# Designing a nanobody against an LCCL domain-containing protein

How can a binder hold a site made mostly of loops, where aromatic rings lie among charged side chains and backbone polar groups? Covering the rings favors nonpolar contact, but any polar group buried along the way needs a partner to replace the water it loses. This is the problem posed by an LCCL domain-containing protein from Rhodobacterales, whose sequence here may represent a single domain. All structures and effects on binding below come from prediction, not from experiment.

Target: MQQTTKSWLATGLCLGVLSIATSGDALASDLPDCPIQFAARGDAEPFSTEPFDCHCTAEARNLRGGYAYGSGPYDGISNICMVALHAGATGKDGGDVHVIPGPGLESYTGTLANGVFSADWEWPSQFGAFDVVPYPGN

Starting nanobody: QVQLVESGGGLVQVGGSLRLSCVVSGSDFENSPVGWYRQAPGKRREMVADILSVGKPFYAGSVKGRFTISRDNAKKTSYLQMNNVKPEDTGVYYCRLQGLRLYWGQGTQVTVSS

Co-folded model of the target and the binder:
């Protein structure tokens, strides 16, 4: 008996019906998909400094080129889900992450981490910066 | 082989307009940010504008409201519309493609005369 509705009307009408495993199940996530690139999220400049939570898939990290710049923090043009793998916030299959915005840097140094090469970025950037850590509810 | 070719530079009067073009070949242009950078004599090369593959633009504060960056993915081309130009806009304008590495064009000279 794992019938729990988290926000509104339960869809399952049987009390023994499908329970979506939540925070402990990387395949089933209540979190929205991550923006592909940090800078492409819906914020106007200056970007919000509010941390946010989202879900990465293996496919997402290769969309729009799948580039990462830096080694913590990362330049805002970076693919969030590729950064998640590079930073060790997820494994290769993805998962839920906590994204922490920060001010853009004048430069970033790339490195090899967790099987991912990230690139240098030596020019001032207006894309902001961010870090990615594992989602704390997992 | 990735190549970037800028055009459209030249002499323009203060307060005038000029449109730069950058044609890109040999790349995954549709998935790469493209931008315009400039260098005045004796100064560091600085960002002017970047545009993401999804079309979201970014501008240096000094050009915001005067310059417009755009892209045409079918033509693999980026444009920089320069309006209300000022003497401090004088310099060599470089196109840059941000892929697996940074790719630069050769530059096109823009000279703003009073």
């Amino acid at each position: 008996m794992q019938q729990t509705t988290k926000s509104w009307l339960a869809t399952g009408l049987c009390l023994g019906v499908l329970s979506i495993a939540t925070s402990g199940d990387a395949l089933a996530s209540d979190l929205p998909d991550c923006p592909i690139q940090f800078a492409a999220r819906g914020d106007a400049e200056p970007f919000s400094t509010e941390p946010f939570d989202c879900h990465c898939t293996a496919e997402a990290r290769n969309l729009r080129g799948g580039y990462a710049y830096g080694s913590g923090p990362y330049d805002g043009i970076s693919n969030i889900c590729m950064v998640a793998l590079h930073a060790g916030a997820t494994g290769k299959d993805g998962g839920d992450v906590h994204v922490i915005p920060g001010p853009g840097l004048e430069s970033y140094t790339g490195t090899l981490a967790n099987g991912v090469f990230s690139a240098d970025w030596e020019w001032p950037s207006q894309f902001g910066a961010f870090d990615v850590v594992p989602y704390p509810g997992n | 082989q990735v190549q970037l070719v800028e055009s459209g530079g030249g002499l323009v009067q203060v307060g005038g307009s000029l449109r730069l073009s950058c044609v890109v070949s040999g790349s995954d242009f549709e998935n790469s940010p493209v931008g315009w950078y400039r260098q005045a004599p004796g100064k560091r090369r600085e960002m002017v504008a970047d545009i993401l593959s999804v079309g979201k633009p970014f501008y240096a504060g000094s050009v915001k409201g005067r310059f417009t960056i755009s892209r045409d993915n079918a033509k693999k081309t980026s444009y920089l519309q320069m309006n209300n130009v000022k003497p401090e806009d004088t310099g060599v304008y470089y196109c840059r493609l941000q892929g697996l590495r940074l790719y630069w064009g050769q530059g096109t000279q823009v000279t703003v005369s009073s």

Residues are numbered sequentially along each chain, not by an antibody scheme. Every edit is to the binder, and each design is compared with the reference, the best design up to that point.

## Design 1

Q: What happens when the starting nanobody receives P33L in CDR1 and Q98R in CDR3?

A: It comes out far ahead in the prediction, and both edits enter the reference. Binder P33 touches only target I77, whereas leucine also reaches W121 and F127. Binder R98 keeps the glutamine's contact with target Y69 and W121, but trades a hydrogen bond to Y69 for one to the D120 backbone. Better nonpolar coverage and a new polar anchor are both plausible gains, and their shares cannot be separated.

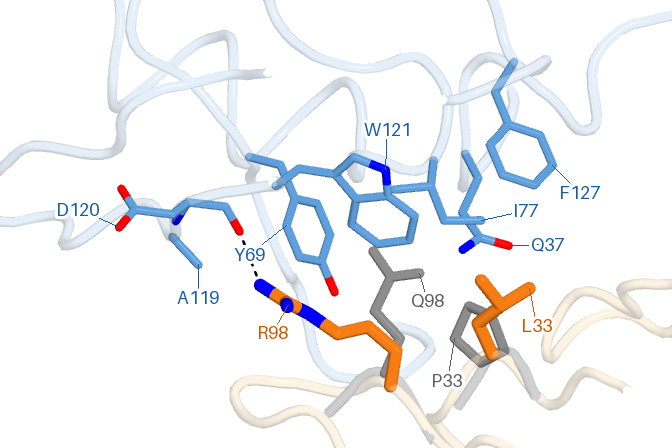
Q98R and P33L near target Y69, I77, D120, W121 and F127, with old side chains gray, new ones orange and target residues blue. Dashes in these pictures mark polar contacts in a single prediction; some don't hold up in repeat predictions, and the text doesn't count them.

## Design 2

Q: How does the design fare with S53Y in CDR2 and R98K in CDR3?

A: It ranks about level, so the reference stands. Binder Y53 keeps the serine's hydrogen bond to target Q37 and exchanges contact with R64 for backbone hydrogen bonds to G65 and G66. Binder K98 preserves the arginine's contacts, adding a backbone hydrogen bond to target Y69 and a salt bridge with E122. These additions bring no net benefit, perhaps because water competes well for exposed polar groups.

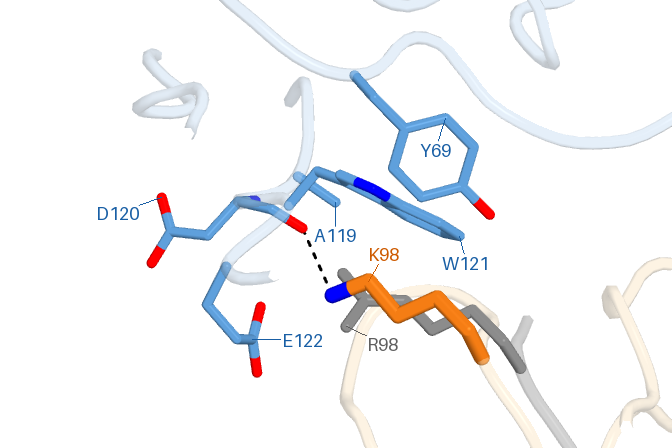
R98K beside target Y69, D120, W121 and E122.

## Design 3

Q: What follows from L33G in CDR1 with F58E in CDR2?

A: The design falls far behind in the prediction, with no reliable binding arrangement. In the reference, binder L33 meets target I77, W121 and F127, while binder F58 lies against A39, E45, F47, Q126 and F127. Glycine removes a nonpolar side chain, and glutamate would bring negative charge near target E45. Either could be responsible.

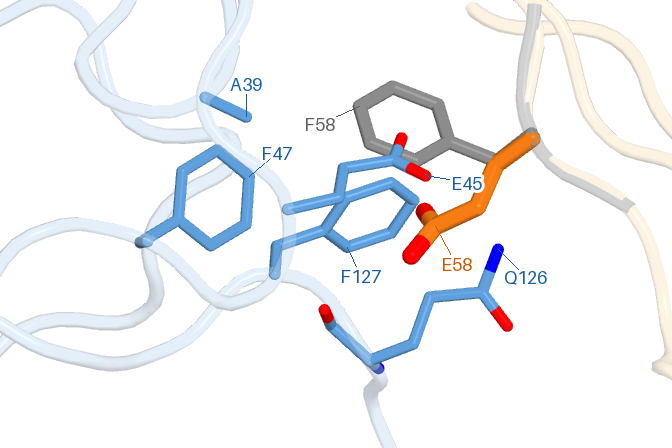
F58E laid onto the reference pose, near target A39, E45, F47 and F127.

## Design 4

Q: Where do N31L in CDR1 and L52E in CDR2 leave the design?

A: It ranks far worse, and its placement on the target is uncertain. Binder N31 normally rests against target R64 and G65, and binder L52 against A39, A40 and I77. That small nonpolar patch offers a carboxylate little compensation for leaving water, which makes L52E a reasonable suspect, though N31L may contribute.

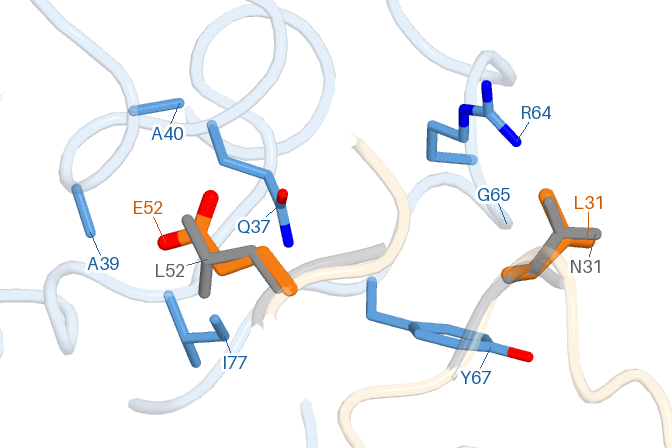
L52E and N31L laid onto the reference pose, near target A39, A40, R64, G65 and I77.

## Design 5

Q: What does L100F in CDR3 do on its own?

A: It puts the design ahead in the prediction and is carried forward. Binder L100 touches only target Y67, while phenylalanine also extends to F117, S118 and A119. The broad ring probably covers surface that leucine leaves open.

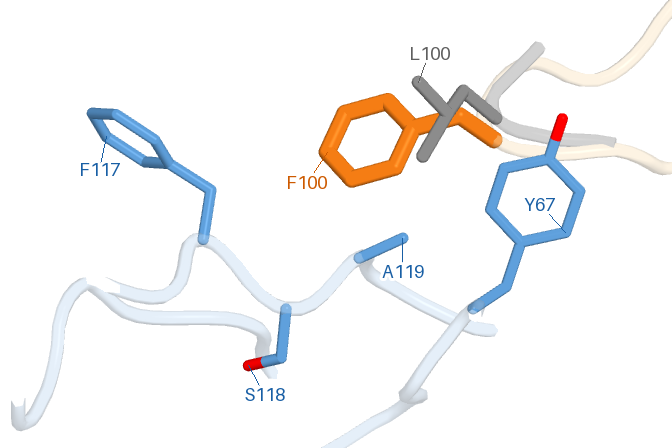
L100F beside target Y67, F117, S118 and A119.

## Design 6

Q: How do L33D in CDR1 and F100R in CDR3 compare with the reference?

A: Together they rank far worse. Binder D33 forms a hydrogen bond to target Q37 but gives up the leucine's contact with W121 and F127. Binder R100 retains only target Y67, and binder R98 loses its bond to the D120 backbone. New contacts elsewhere, including binder L102 with target W121, do not compensate. Charges appear to be poor substitutes for this pair of nonpolar side chains.

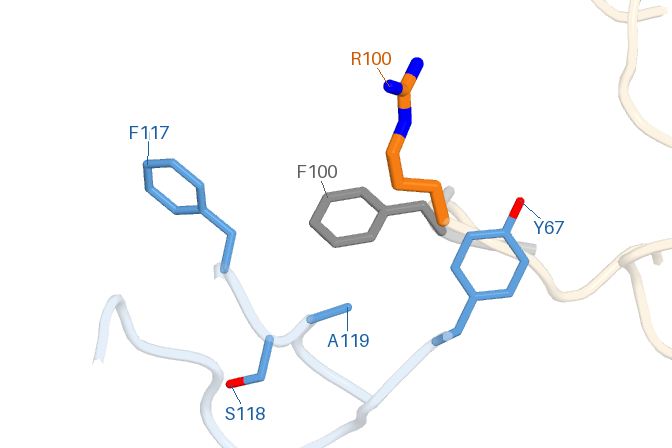
F100R beside target Y67, F117, S118 and A119.

## Design 7

Q: What is the effect of N31I in CDR1 with V54W in CDR2?

A: The prediction puts this design far behind and yields no dependable complex. Binder N31 and V54 both adjoin target R64 in the reference. Tryptophan can stack against arginine, but may be too bulky here, and isoleucine removes a polar amide. Neither edit is isolated, so the cause remains open.

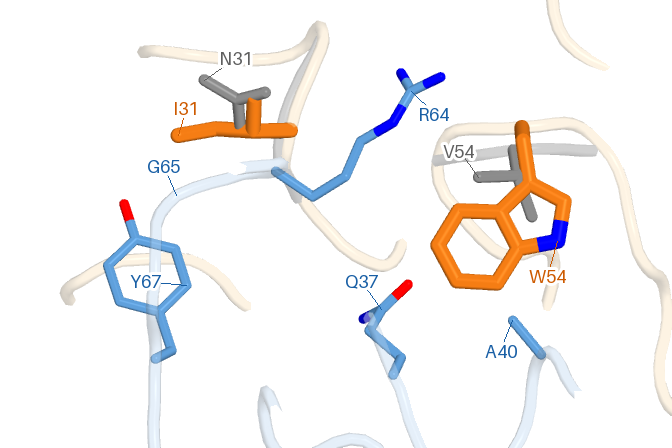
V54W and N31I laid onto the reference pose, near target R64 and G65.

## Design 8

Q: How does the design rank with F58H in CDR2 and G99L in CDR3?

A: It ranks worse. Binder H58 keeps the phenylalanine's contact with target E45 but loses F47 and F127. Binder L99 retains the glycine's backbone hydrogen bond to target Y69 and adds contact with Y67. Elsewhere, binder D28 and S53 gain hydrogen bonds, but binder L33 leaves target W121, and binder Y37 and R45 leave W123. Lost aromatic contact may outweigh the additions.

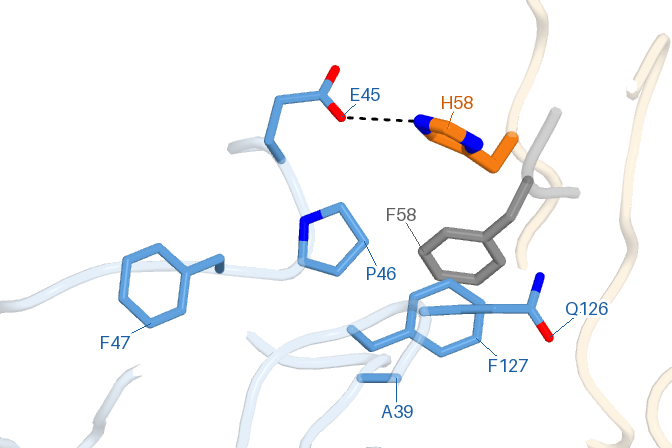
F58H beside target E45, F47 and F127.

## Design 9

Q: What does S53K in CDR2 do on its own?

A: The design drops far behind in the prediction, with no trustworthy placement. Binder S53 only grazes target Q37 and R64, so lost contacts hardly explain it. Size alone seems unlikely too, since tyrosine is accommodated in design 2. Repulsion between the lysine and target R64 is a possible reason.

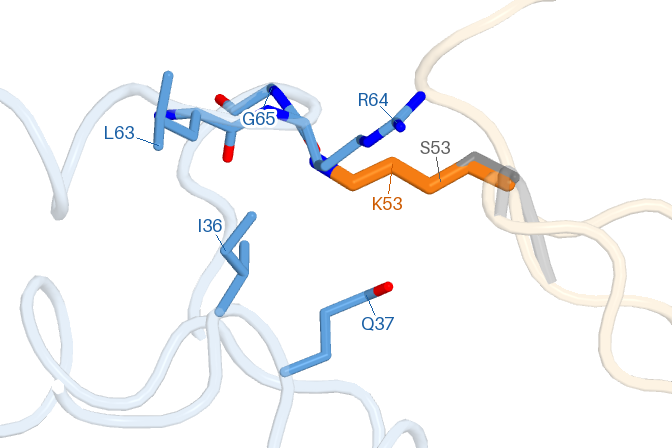
S53K laid onto the reference pose, near target Q37, R64 and G65.

## Design 10

Q: What comes of combining G99L and L102E, both in CDR3?

A: The pair ranks better, and both edits join the reference. Binder L99 again adds contact with target Y67 while keeping the backbone hydrogen bond to Y69. Binder L102 only brushes target E122, whereas glutamate accepts a hydrogen bond from W123. Either edit may supply the gain. G99L is evidently tolerated in this setting, which shifts suspicion for design 8 toward F58H.

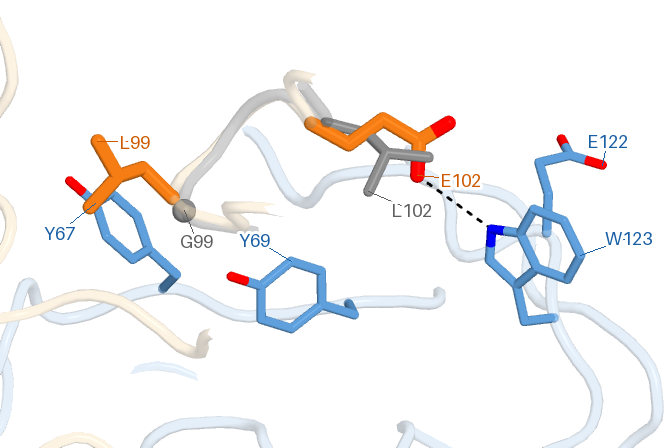
G99L and L102E beside target Y67, Y69, E122 and W123.

## Design 11

Q: How does the design fare with N31D in CDR1 and E102M in CDR3?

A: It comes out behind in the prediction. Binder D31 keeps the asparagine's contact with target R64 and adds G65, but forms no salt bridge. Binder M102 cannot replace the glutamate's hydrogen bond to target W123 and finds no lasting partner, while binder R96 loses contact with target W121. This fits a useful role for E102, although N31D may share the blame.

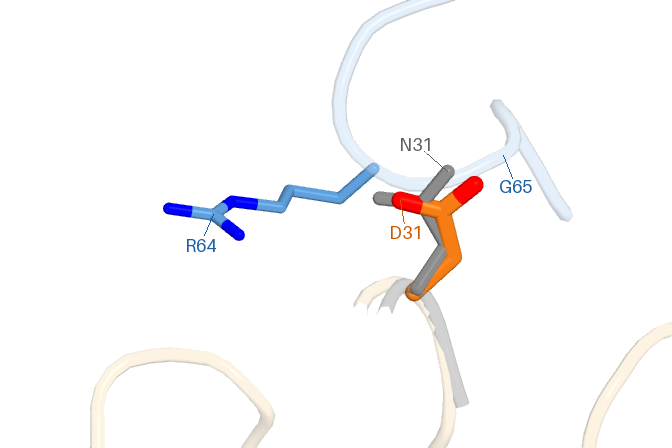
N31D beside target R64 and G65.

## Design 12

Q: What happens with S53N and Y59G, both in CDR2?

A: The design ranks far worse and has no well-defined position on the target. In the reference, binder S53 has only marginal contact with target Q37 and R64, as does binder Y59 with target Q126. The contacts do not explain the result. Replacing tyrosine with glycine might loosen the nanobody's own structure.

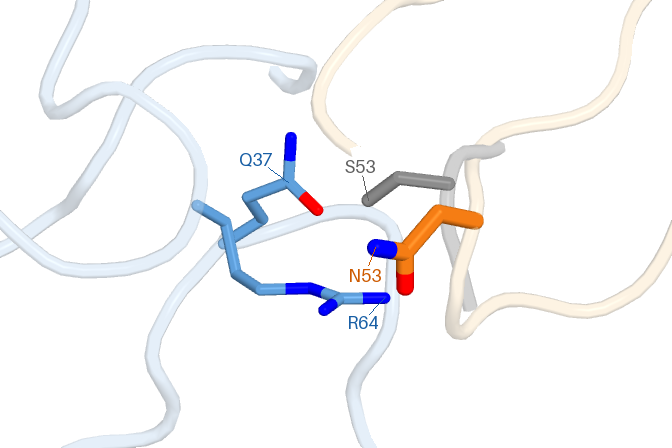
S53N laid onto the reference pose, near target Q37 and R64.

## Design 13

Q: What is the result of R96V and R98V, both in CDR3?

A: The prediction places the design far behind, without a credible complex. Both binder arginines lie against target W121 in the reference, and R98 also meets Y69 and bonds to the D120 backbone. Valine is short and cannot donate a side-chain hydrogen bond. Since lysine preserves the R98 contacts in design 2, reach and a charged tip may matter more than arginine itself at that position.

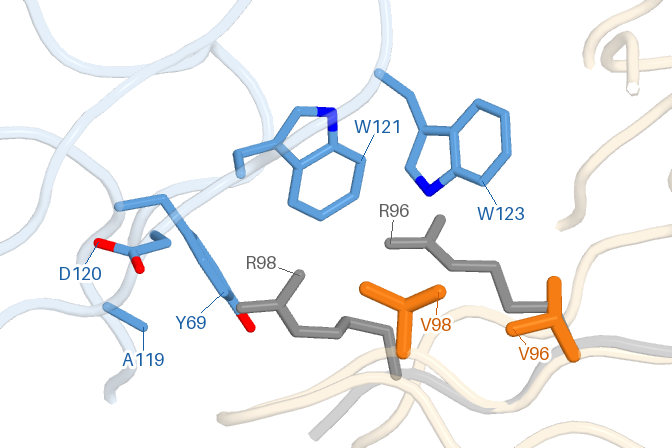
R98V and R96V laid onto the reference pose, near target Y69, D120 and W121.

## Design 14

Q: What does F100L in CDR3 do on its own?

A: It ranks worse. Binder L100 keeps target Y67 and A119 but loses the phenylalanine's contact with F117 and S118. Binder F58 gains contact with target E45, which does not make up the difference. This reversal of design 5 supports the ring's value even with L99 and E102 present in the binder.

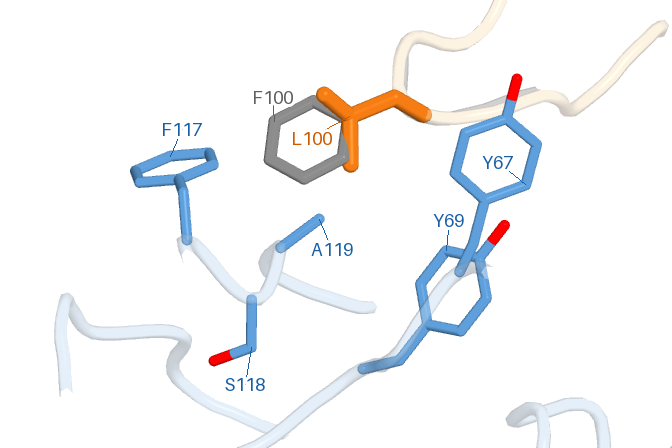
F100L beside target Y67, F117, S118 and A119.

## Design 15

Q: Where do L52Y and F58I, both in CDR2, leave the design?

A: It lands far behind in the prediction, with no convincing binding arrangement. In the reference, binder L52 fits against target A39, A40 and I77, and binder F58 against target F127. Tyrosine may crowd the first patch, and isoleucine may cover the second poorly. Both are fairly hydrophobic, so shape probably matters for at least one position.

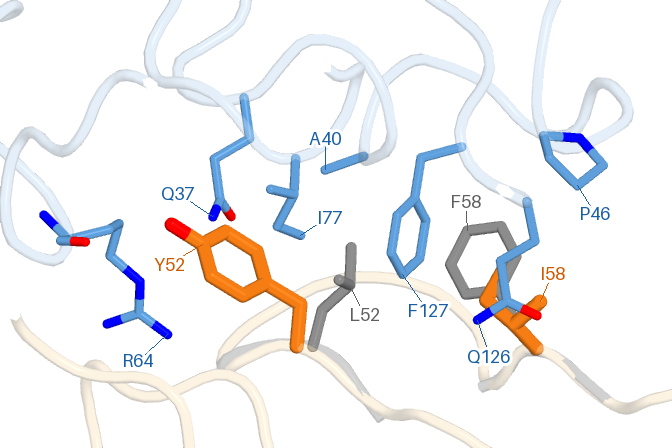
L52Y and F58I laid onto the reference pose, near target A40, I77 and F127.

## What this target wants

Design 10 is the best overall, carrying P33L, Q98R, G99L, L100F and L102E. It ranks far better than the starting nanobody, and its interface is predicted with confidence.

Final nanobody: QVQLVESGGGLVQVGGSLRLSCVVSGSDFENSLVGWYRQAPGKRREMVADILSVGKPFYAGSVKGRFTISRDNAKKTSYLQMNNVKPEDTGVYYCRLRLFREYWGQGTQVTVSS

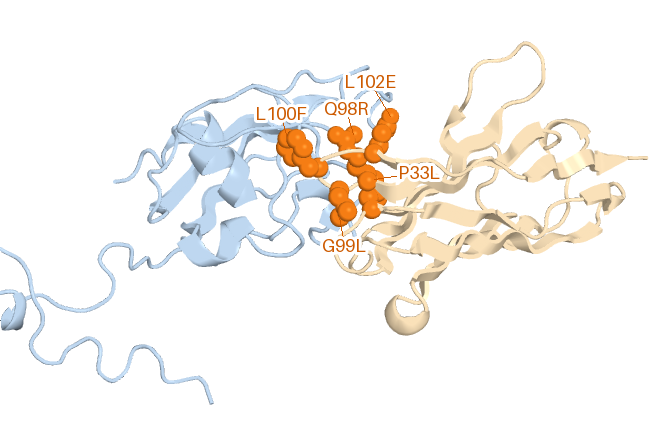
The final complex, with the target pale blue, the binder pale orange and side chains that differ from the start as orange spheres.

The predictions favor well-fitted nonpolar side chains over the target's hydrophobic patches. The clearest case is phenylalanine at binder position 100, spanning target Y67 and F117 through A119. Support for the others comes from paired edits: binder L33 against target I77, W121 and F127, binder L52 against A39, A40 and I77, binder F58 against F127, and binder L99 against Y67.

Polar groups are favored where they have a specific partner. Binder position 98 suits a long, positive side chain that lies along target Y69 and W121 and reaches the D120 backbone, with binder R96 also meeting W121. Binder position 102 appears to suit a hydrogen-bond acceptor for target W123, a ring also covered by the unedited framework residues Y37, R45 and W104.

The predictions argue against lysine at binder position 53 and, less directly, against charge at 33, 52, 58 or 100, valines at 96 and 98, and greater hydrophobic bulk at 31 and 54 beside target R64. Extra hydrogen bonds do not by themselves improve predicted binding, and designs that gain them while losing aromatic contact rank worse.